The target was DNA polymerase III subunit chi.

Target sequence: MTRIDFYVLPDDTPDAQHLFACRLAQKASKQGHRVYIHTDSEQQSKTVDDLLWSFSPTSFVPHTMDPTKCANHPVYINHTGDPLDIHDVLINLTEKTPDCFARFERFAELVNQNESIKQAGRERFKFYKSRGYRLQTHKI

Starting minibinder sequence: SKEELIAEMIKYKKLIREFAEKHDAEVILGKENGKIVFFYGAKSEELKEQLKEKVDKWQEAKELYDQ

Co-folded model of the target and the binder:
């Protein structure tokens, strides 16, 4: 059953949220897991794609936005909501519950101090709790 | 110094990205004997070797940094 981890970031900026997603993807890919990063838009996907190249000089995280290259890259970034054949790790950069979340072994929810994002995160947390999912919260 | 090694790693990551984009080449993660290793996809063995050389330079700097 999907394990859901909420990461509560101390800031209210997209930049910090994107950086944290890159660090999670790095950790998961080093453990041999395939990662789907779910975004709100093509622009947000491109921002994360660029950041994965530059966020850590000490890491190498192969990644793609191209669904046809997904088999050769441990990290897939997309805004359409289709995780293809990835079932290991989902990282949600949106304010909504991804339709595919229950197909994953692990699901990372990212929330920060922005009031709209916090409120949307509380609603999603209540939803998962009411459905009996395993939940953990991490204050960053 | 660690600052010089960080600068070297940044330099080679940029060169790797530029090379990969220019030649439609890629760095692939695989496993050998339980360890993560790099493989290279490209149109020719020459291009794979050139990409490998850049990744090797990055990895050399990283190994020194980790000491």
């Amino acid at each position: 059953m999907t394990r859901i981890d909420f990461y509560v970031l101390p800031d209210d900026t997209p930049d910090a949220q994107h950086l944290f997603a890159c660090r999670l993807a790095q950790k998961a890919s080093k453990q041999g897991h395939r990662v789907y990063i779910h975004t709100d838009s093509e622009q947000q996907s491109k921002t994360v794609d660029d950041l994965l190249w530059s966020f850590s000089p000490t890491s190498f995280v192969p990644h793609t936005m191209d669904p046809t290259k997904c088999a050769n890259h441990p990290v897939y970034i997309n805004h359409t909501g289709d995780p293809l054949d990835i079932h290991d790790v989902l990282i949600n950069l949106t304010e909504k519950t991804p339709d595919c979340f229950a197909r994953f072994e692990r699901f990372a929810e990212l929330v920060n101090q922005n009031e709209s994002i916090k409120q949307a995160g509380r609603e999603r947390f209540k939803f998962y709790k009411s459905r009996g999912y395993r939940l953990q919260t991490h204050k960053i | 110094s660690k600052e010089e090694l960080i600068a070297e790693m940044i330099k080679y990551k940029k060169l790797i990205r530029e090379f990969a984009e220019k030649h439609d080449a890629e760095v692939i993660l695989g496993k050998e004997n339980g360890k993560i290793v790099f493989f290279y996809g490209a149109k020719s063995e020459e291009l794979k070797e050139q990409l490998k050389e850049k990744v090797d330079k990055w990895q050399e700097a990283k190994e020194l940094y980790d000491q």

All structures and binding effects described here were predicted by computation, and none was measured.

The first step was M9Y, in helix 1 of the binder, where the methionine lay against the target's loop residues P57 and T58. The variant was predicted to bind far worse than the starting design, which remained the parent. It could not be placed reliably on the target, perhaps because a rigid ring cannot follow the loop as a flexible methionine can.

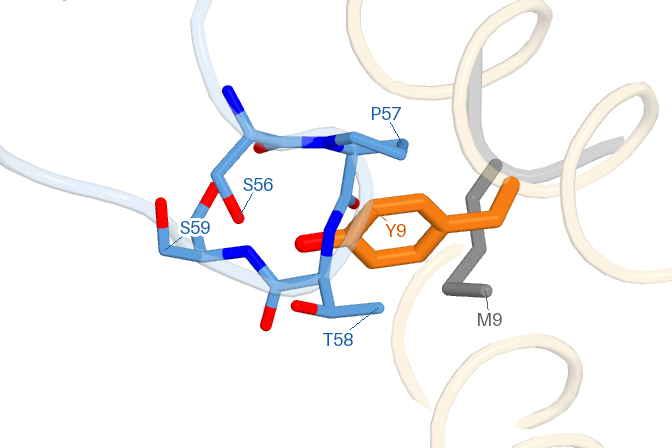
M9Y laid onto the parent's pose, with the old side chain gray, the new one orange, and target residues S56, P57, T58 and S59 blue. In every panel, a dashed line is a polar contact in that particular model; the text goes by what most predictions agree on, which may be fewer bonds.

In binder strand 1, I28Q replaced an isoleucine that touched the target's N72. Predicted binding was much worse, and no dependable complex emerged. Glutamine is longer and lacks the β-branch that favors a strand, so the loss may reflect shape and backbone preference.

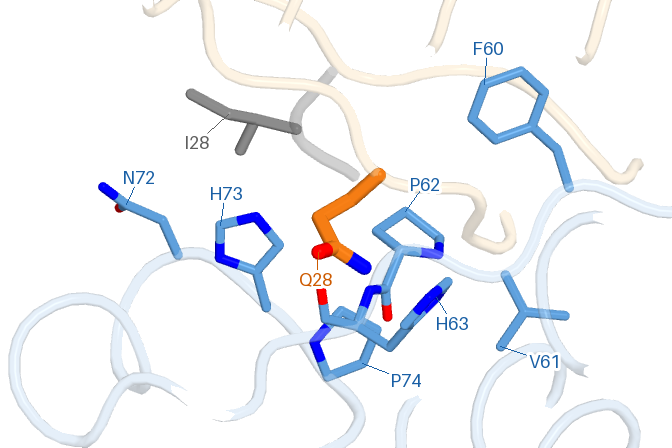
I28Q overlaid on the parent's pose, near target residues P62, N72, H73 and P74.

F38Y added a hydroxyl to a strand 2 ring that rested on the target's F60. This design was predicted to bind better and became the parent. The tyrosine kept the F60 contact, while elsewhere the binder's E26 gained a hydrogen bond to target N72. The hydroxyl had no evident target partner, so the benefit may have come from a small shift in how the sheet sat.

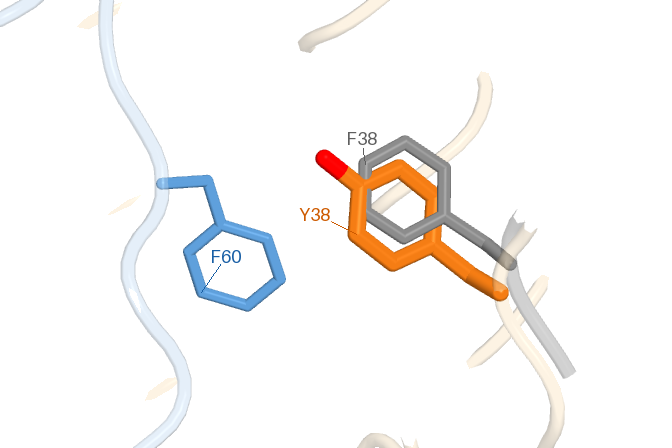
F38Y beside target residue F60.

Next came L29F, at a strand 1 leucine that met the target's P62 and P74. The model had it binding worse. The phenylalanine retained both prolines and also reached target S29, so the contacts alone did not explain the decline.

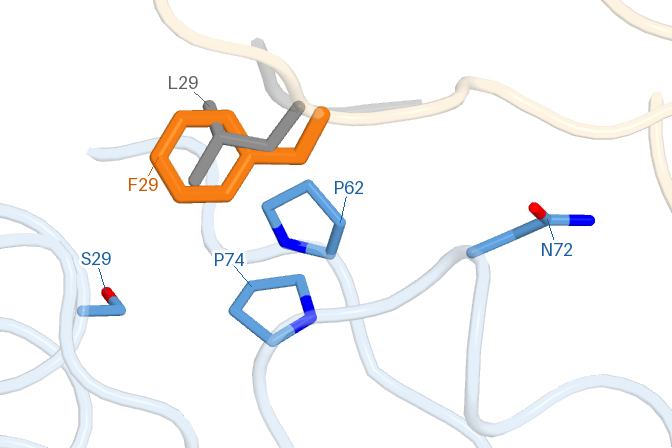
L29F with target residues S29, P62, N72 and P74.

On the same strand, V27Q changed a valine that leaned on the target's F60. The prediction was for worse binding. The glutamine left F60 for target W53 and H73, with a backbone hydrogen bond to the latter, while binder K13 picked up F60 and binder E26 lost H73. These arrangements apparently did not repay the loss of a nonpolar partner for F60 at this position.

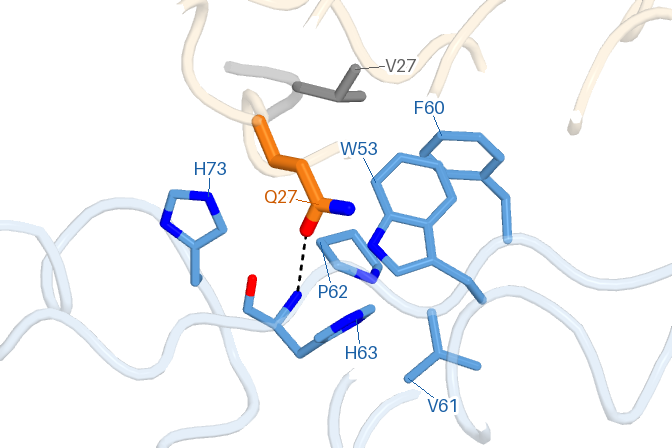
V27Q among target residues W53, F60, P62 and H73.

R17H altered a helix 1 arginine that formed salt bridges with the target's D49 and D50 and lay against D50 and W53. Binding was predicted to be far worse, with no trustworthy placement of the binder. Histidine, shorter and mostly neutral, probably could neither reach the acidic pair nor balance its charge.

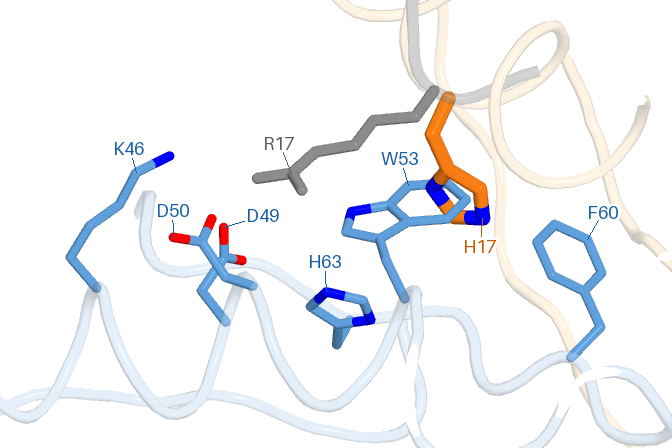
R17H superimposed on the parent's pose, with target residues K46, D49, D50 and W53.

Back in strand 1, E26L removed the glutamate that hydrogen-bonded to target N72 and touched H73. The variant was expected to bind worse than the parent. Leucine contacted both residues, but its side chain cannot hydrogen-bond, and a hydrocarbon likely suited this polar patch less well.

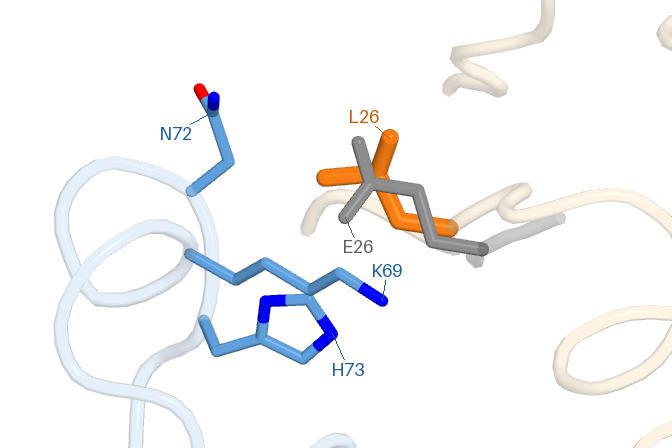
E26L facing target residues K69, N72 and H73.

Near the end of helix 2, Y65Q replaced a tyrosine lying against the target's T58. Computed binding became far worse. The glutamine made no lasting contact with the target, and the bond between binder E26 and target N72 also disappeared. The broad ring seems to have helped seat this end of the helix on the loop.

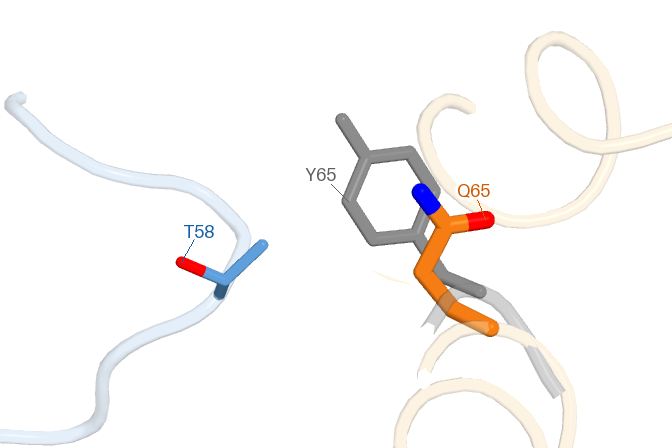
Y65Q and target residue T58.

V27M returned to the strand 1 valine beside target F60. Predicted binding was about the same, and the parent kept its valine. Methionine preserved the F60 contact, while binder K13 gained one with F60 and binder L29 lost target P74. Set against V27Q, this suggested that nonpolar character mattered more here than length or branching.

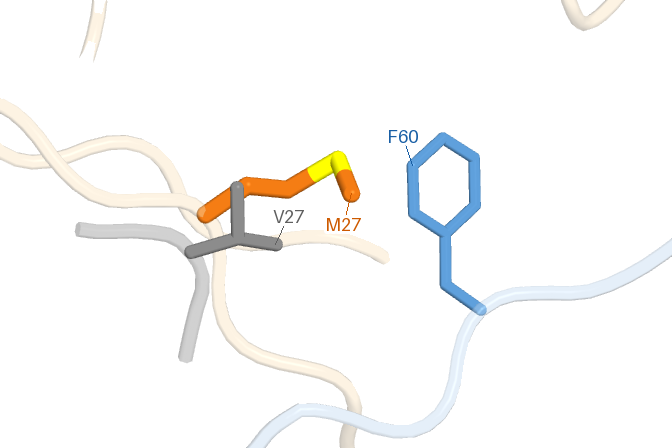
V27M next to target residue F60.

K13D reversed the charge of a helix 1 lysine that hydrogen-bonded to the target backbone at W53, S56 and S59 and touched P57. It was predicted to bind much worse, and its position on the target was uncertain. The lysine's amino group presumably sat among backbone carbonyl oxygens, to which a short, negative aspartate could donate no hydrogen bonds.

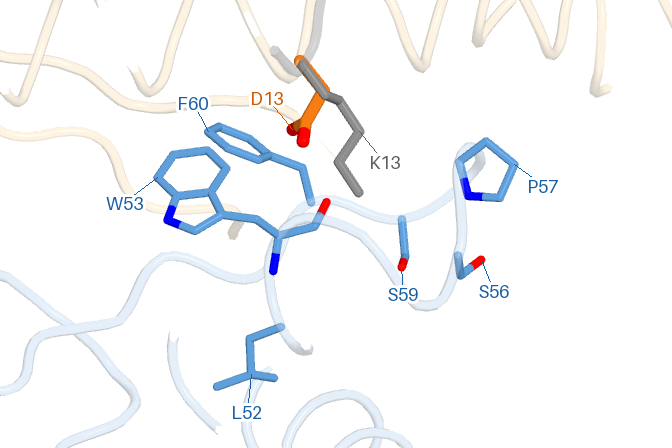
K13D placed on the parent's pose, with target residues W53, S56, P57 and S59.

With M9E, an acid replaced the helix 1 methionine that covered target P57 and T58. Modelled binding was far worse, and no reliable bound arrangement was found. Glutamate is close to methionine in length, so the likely cost was burying a charge against the proline.

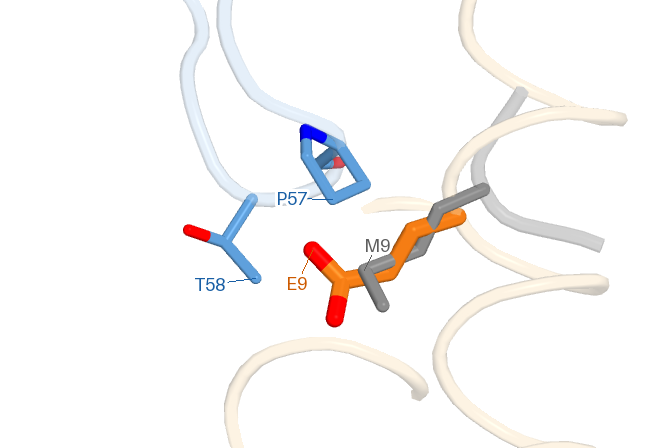
M9E alongside target residues P57 and T58.

K13H put a ring in place of the helix 1 lysine that bonded to the backbone of target W53, S56 and S59. This variant was predicted to bind far worse and gave no convincing complex. Histidine can donate hydrogen bonds, but probably lacked the reach, geometry and steady positive charge that the site favored.

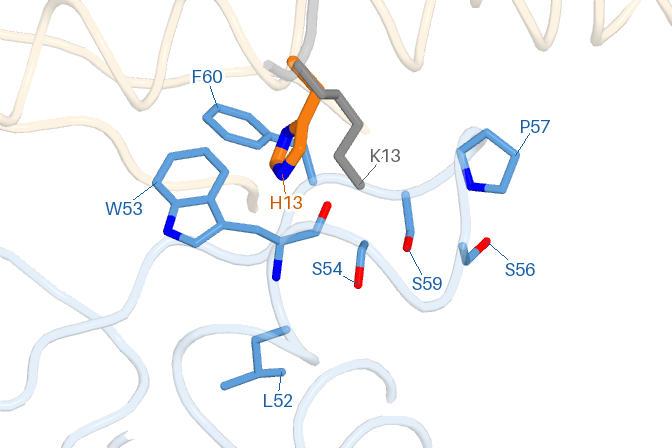
K13H laid over the parent's pose, near target residues W53, S56, S59 and F60.

M9F exchanged the helix 1 methionine on target P57 and T58 for a nonpolar aromatic residue. Far worse binding was predicted. The ring still touched both residues, but binder W58 lost its hydrogen bond to the P57 backbone and its contact with T58, and binder R17 no longer packed against target D50. The extra bulk seems to have disturbed its neighbors. Together with M9Y and M9E, this pointed to a site for a slender, uncharged side chain.

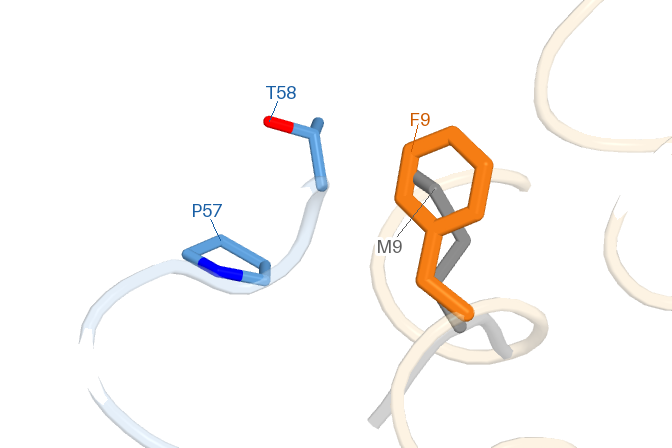
M9F against target residues P57 and T58.

S44N changed a binder loop serine that had no consistent contact with the target. Predicted binding was essentially unchanged, and the mutation was not kept. The asparagine likewise stayed clear of the interface, which probably explains the indifference.

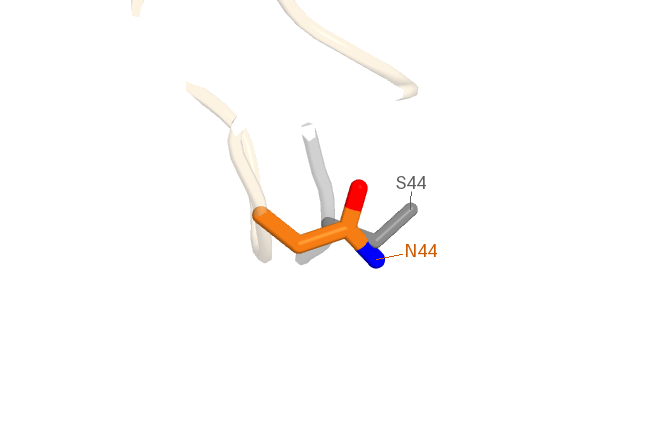
S44N, with no target residue near enough to be drawn.

In helix 1, A20V enlarged an alanine that also made no regular target contact. The design was predicted to bind better, and it took over as the parent, carrying F38Y along. The valine did not engage the target either, although binder E26 now touched target K69. It may have improved packing within the binder, but the contacts did not establish a cause.

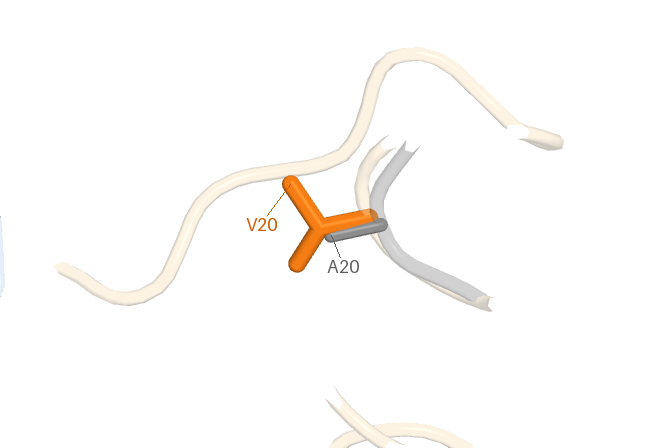
A20V, without any target residue in drawing range.

I28T placed a smaller, polar residue at the strand 1 position where isoleucine met target N72. Better binding was predicted, so the mutation joined F38Y and A20V in the parent. Threonine touched both N72 and H73, and binder L29 and Y38 gained contact with target P62. Meanwhile binder E26 lost its hydrogen bond to N72, and binder I36 lost contact with target K30. Unlike glutamine, threonine keeps the β-branch, and its compactness may have let the sheet settle closer.

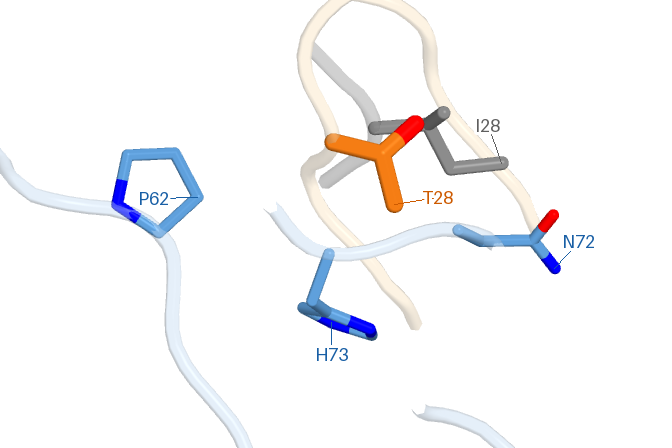
I28T with target residues P62, N72 and H73.

E63D shortened a helix 2 glutamate that had no steady partner on the target. The variant was expected to bind about as well as the parent, which was retained. Aspartate found no partner either, and keeping the charge at a position off the interface presumably changed little.

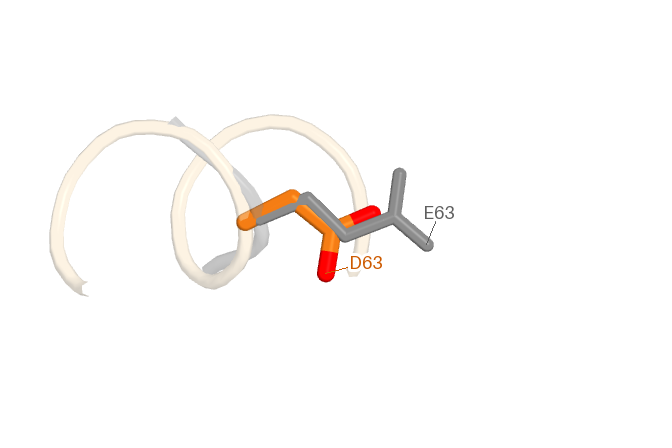
E63D, with no target residue close enough to show.

K13H was then tried on the updated parent, whose helix 1 lysine still touched target P57 and bonded to the backbone of W53, S56 and S59. Predicted binding was again far worse, and the binder could not be docked with confidence. The gains elsewhere apparently could not compensate for losing the lysine's hydrogen bonds.

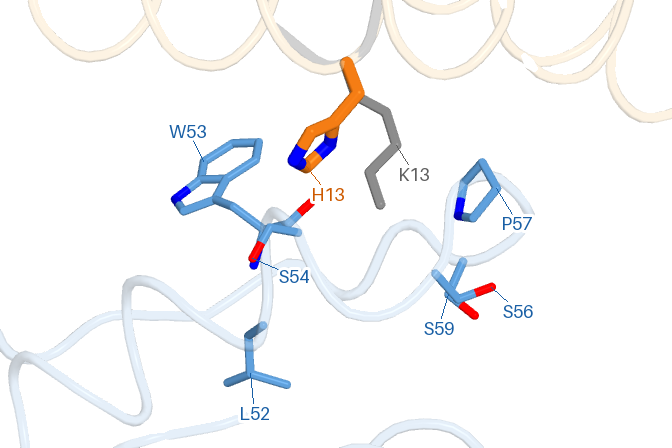
K13H overlaid on the parent's pose, among target residues W53, S56, P57 and S59.

The best design of the series combined A20V, I28T and F38Y. It was predicted to bind far better than the start, with a confidently modelled interface.

Final sequence: SKEELIAEMIKYKKLIREFVEKHDAEVTLGKENGKIVYFYGAKSEELKEQLKEKVDKWQEAKELYDQ

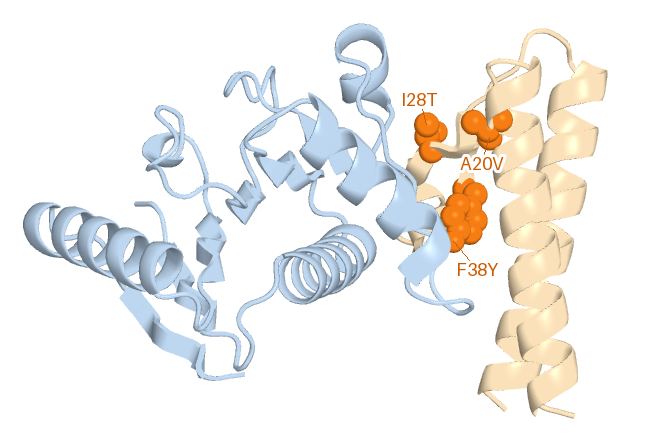
The final complex, with the target pale blue, the binder pale orange, and the side chains from A20V, I28T and F38Y as orange spheres.

Overall, the predictions favored a binder fitted closely around the target's stretch from W53 to F60. On helix 1, that meant a lysine at 13 to bond to the target backbone, a slim, nonpolar methionine at 9 against P57 and T58, and an arginine at 17 for the acidic pair D49 and D50. On helix 2, it meant the ring of Y65 on target T58. The binder's I6, I10, I16 and W58 also lined this stretch, though none was varied.

In the binder's sheet, the predictions preferred valine or methionine at 27 and tyrosine at 38 around target F60, leucine at 29 against P62 and P74, and glutamate at 26 with a small, β-branched threonine at 28 toward K69, N72 and H73. Valine was favored over alanine at helix position 20, probably for indirect reasons. The predictions argued against rings or an acid at binder position 9, shorter side chains without a firm positive charge at 13 and 17, glutamine at 27, 28 or 65, leucine at 26 and phenylalanine at 29.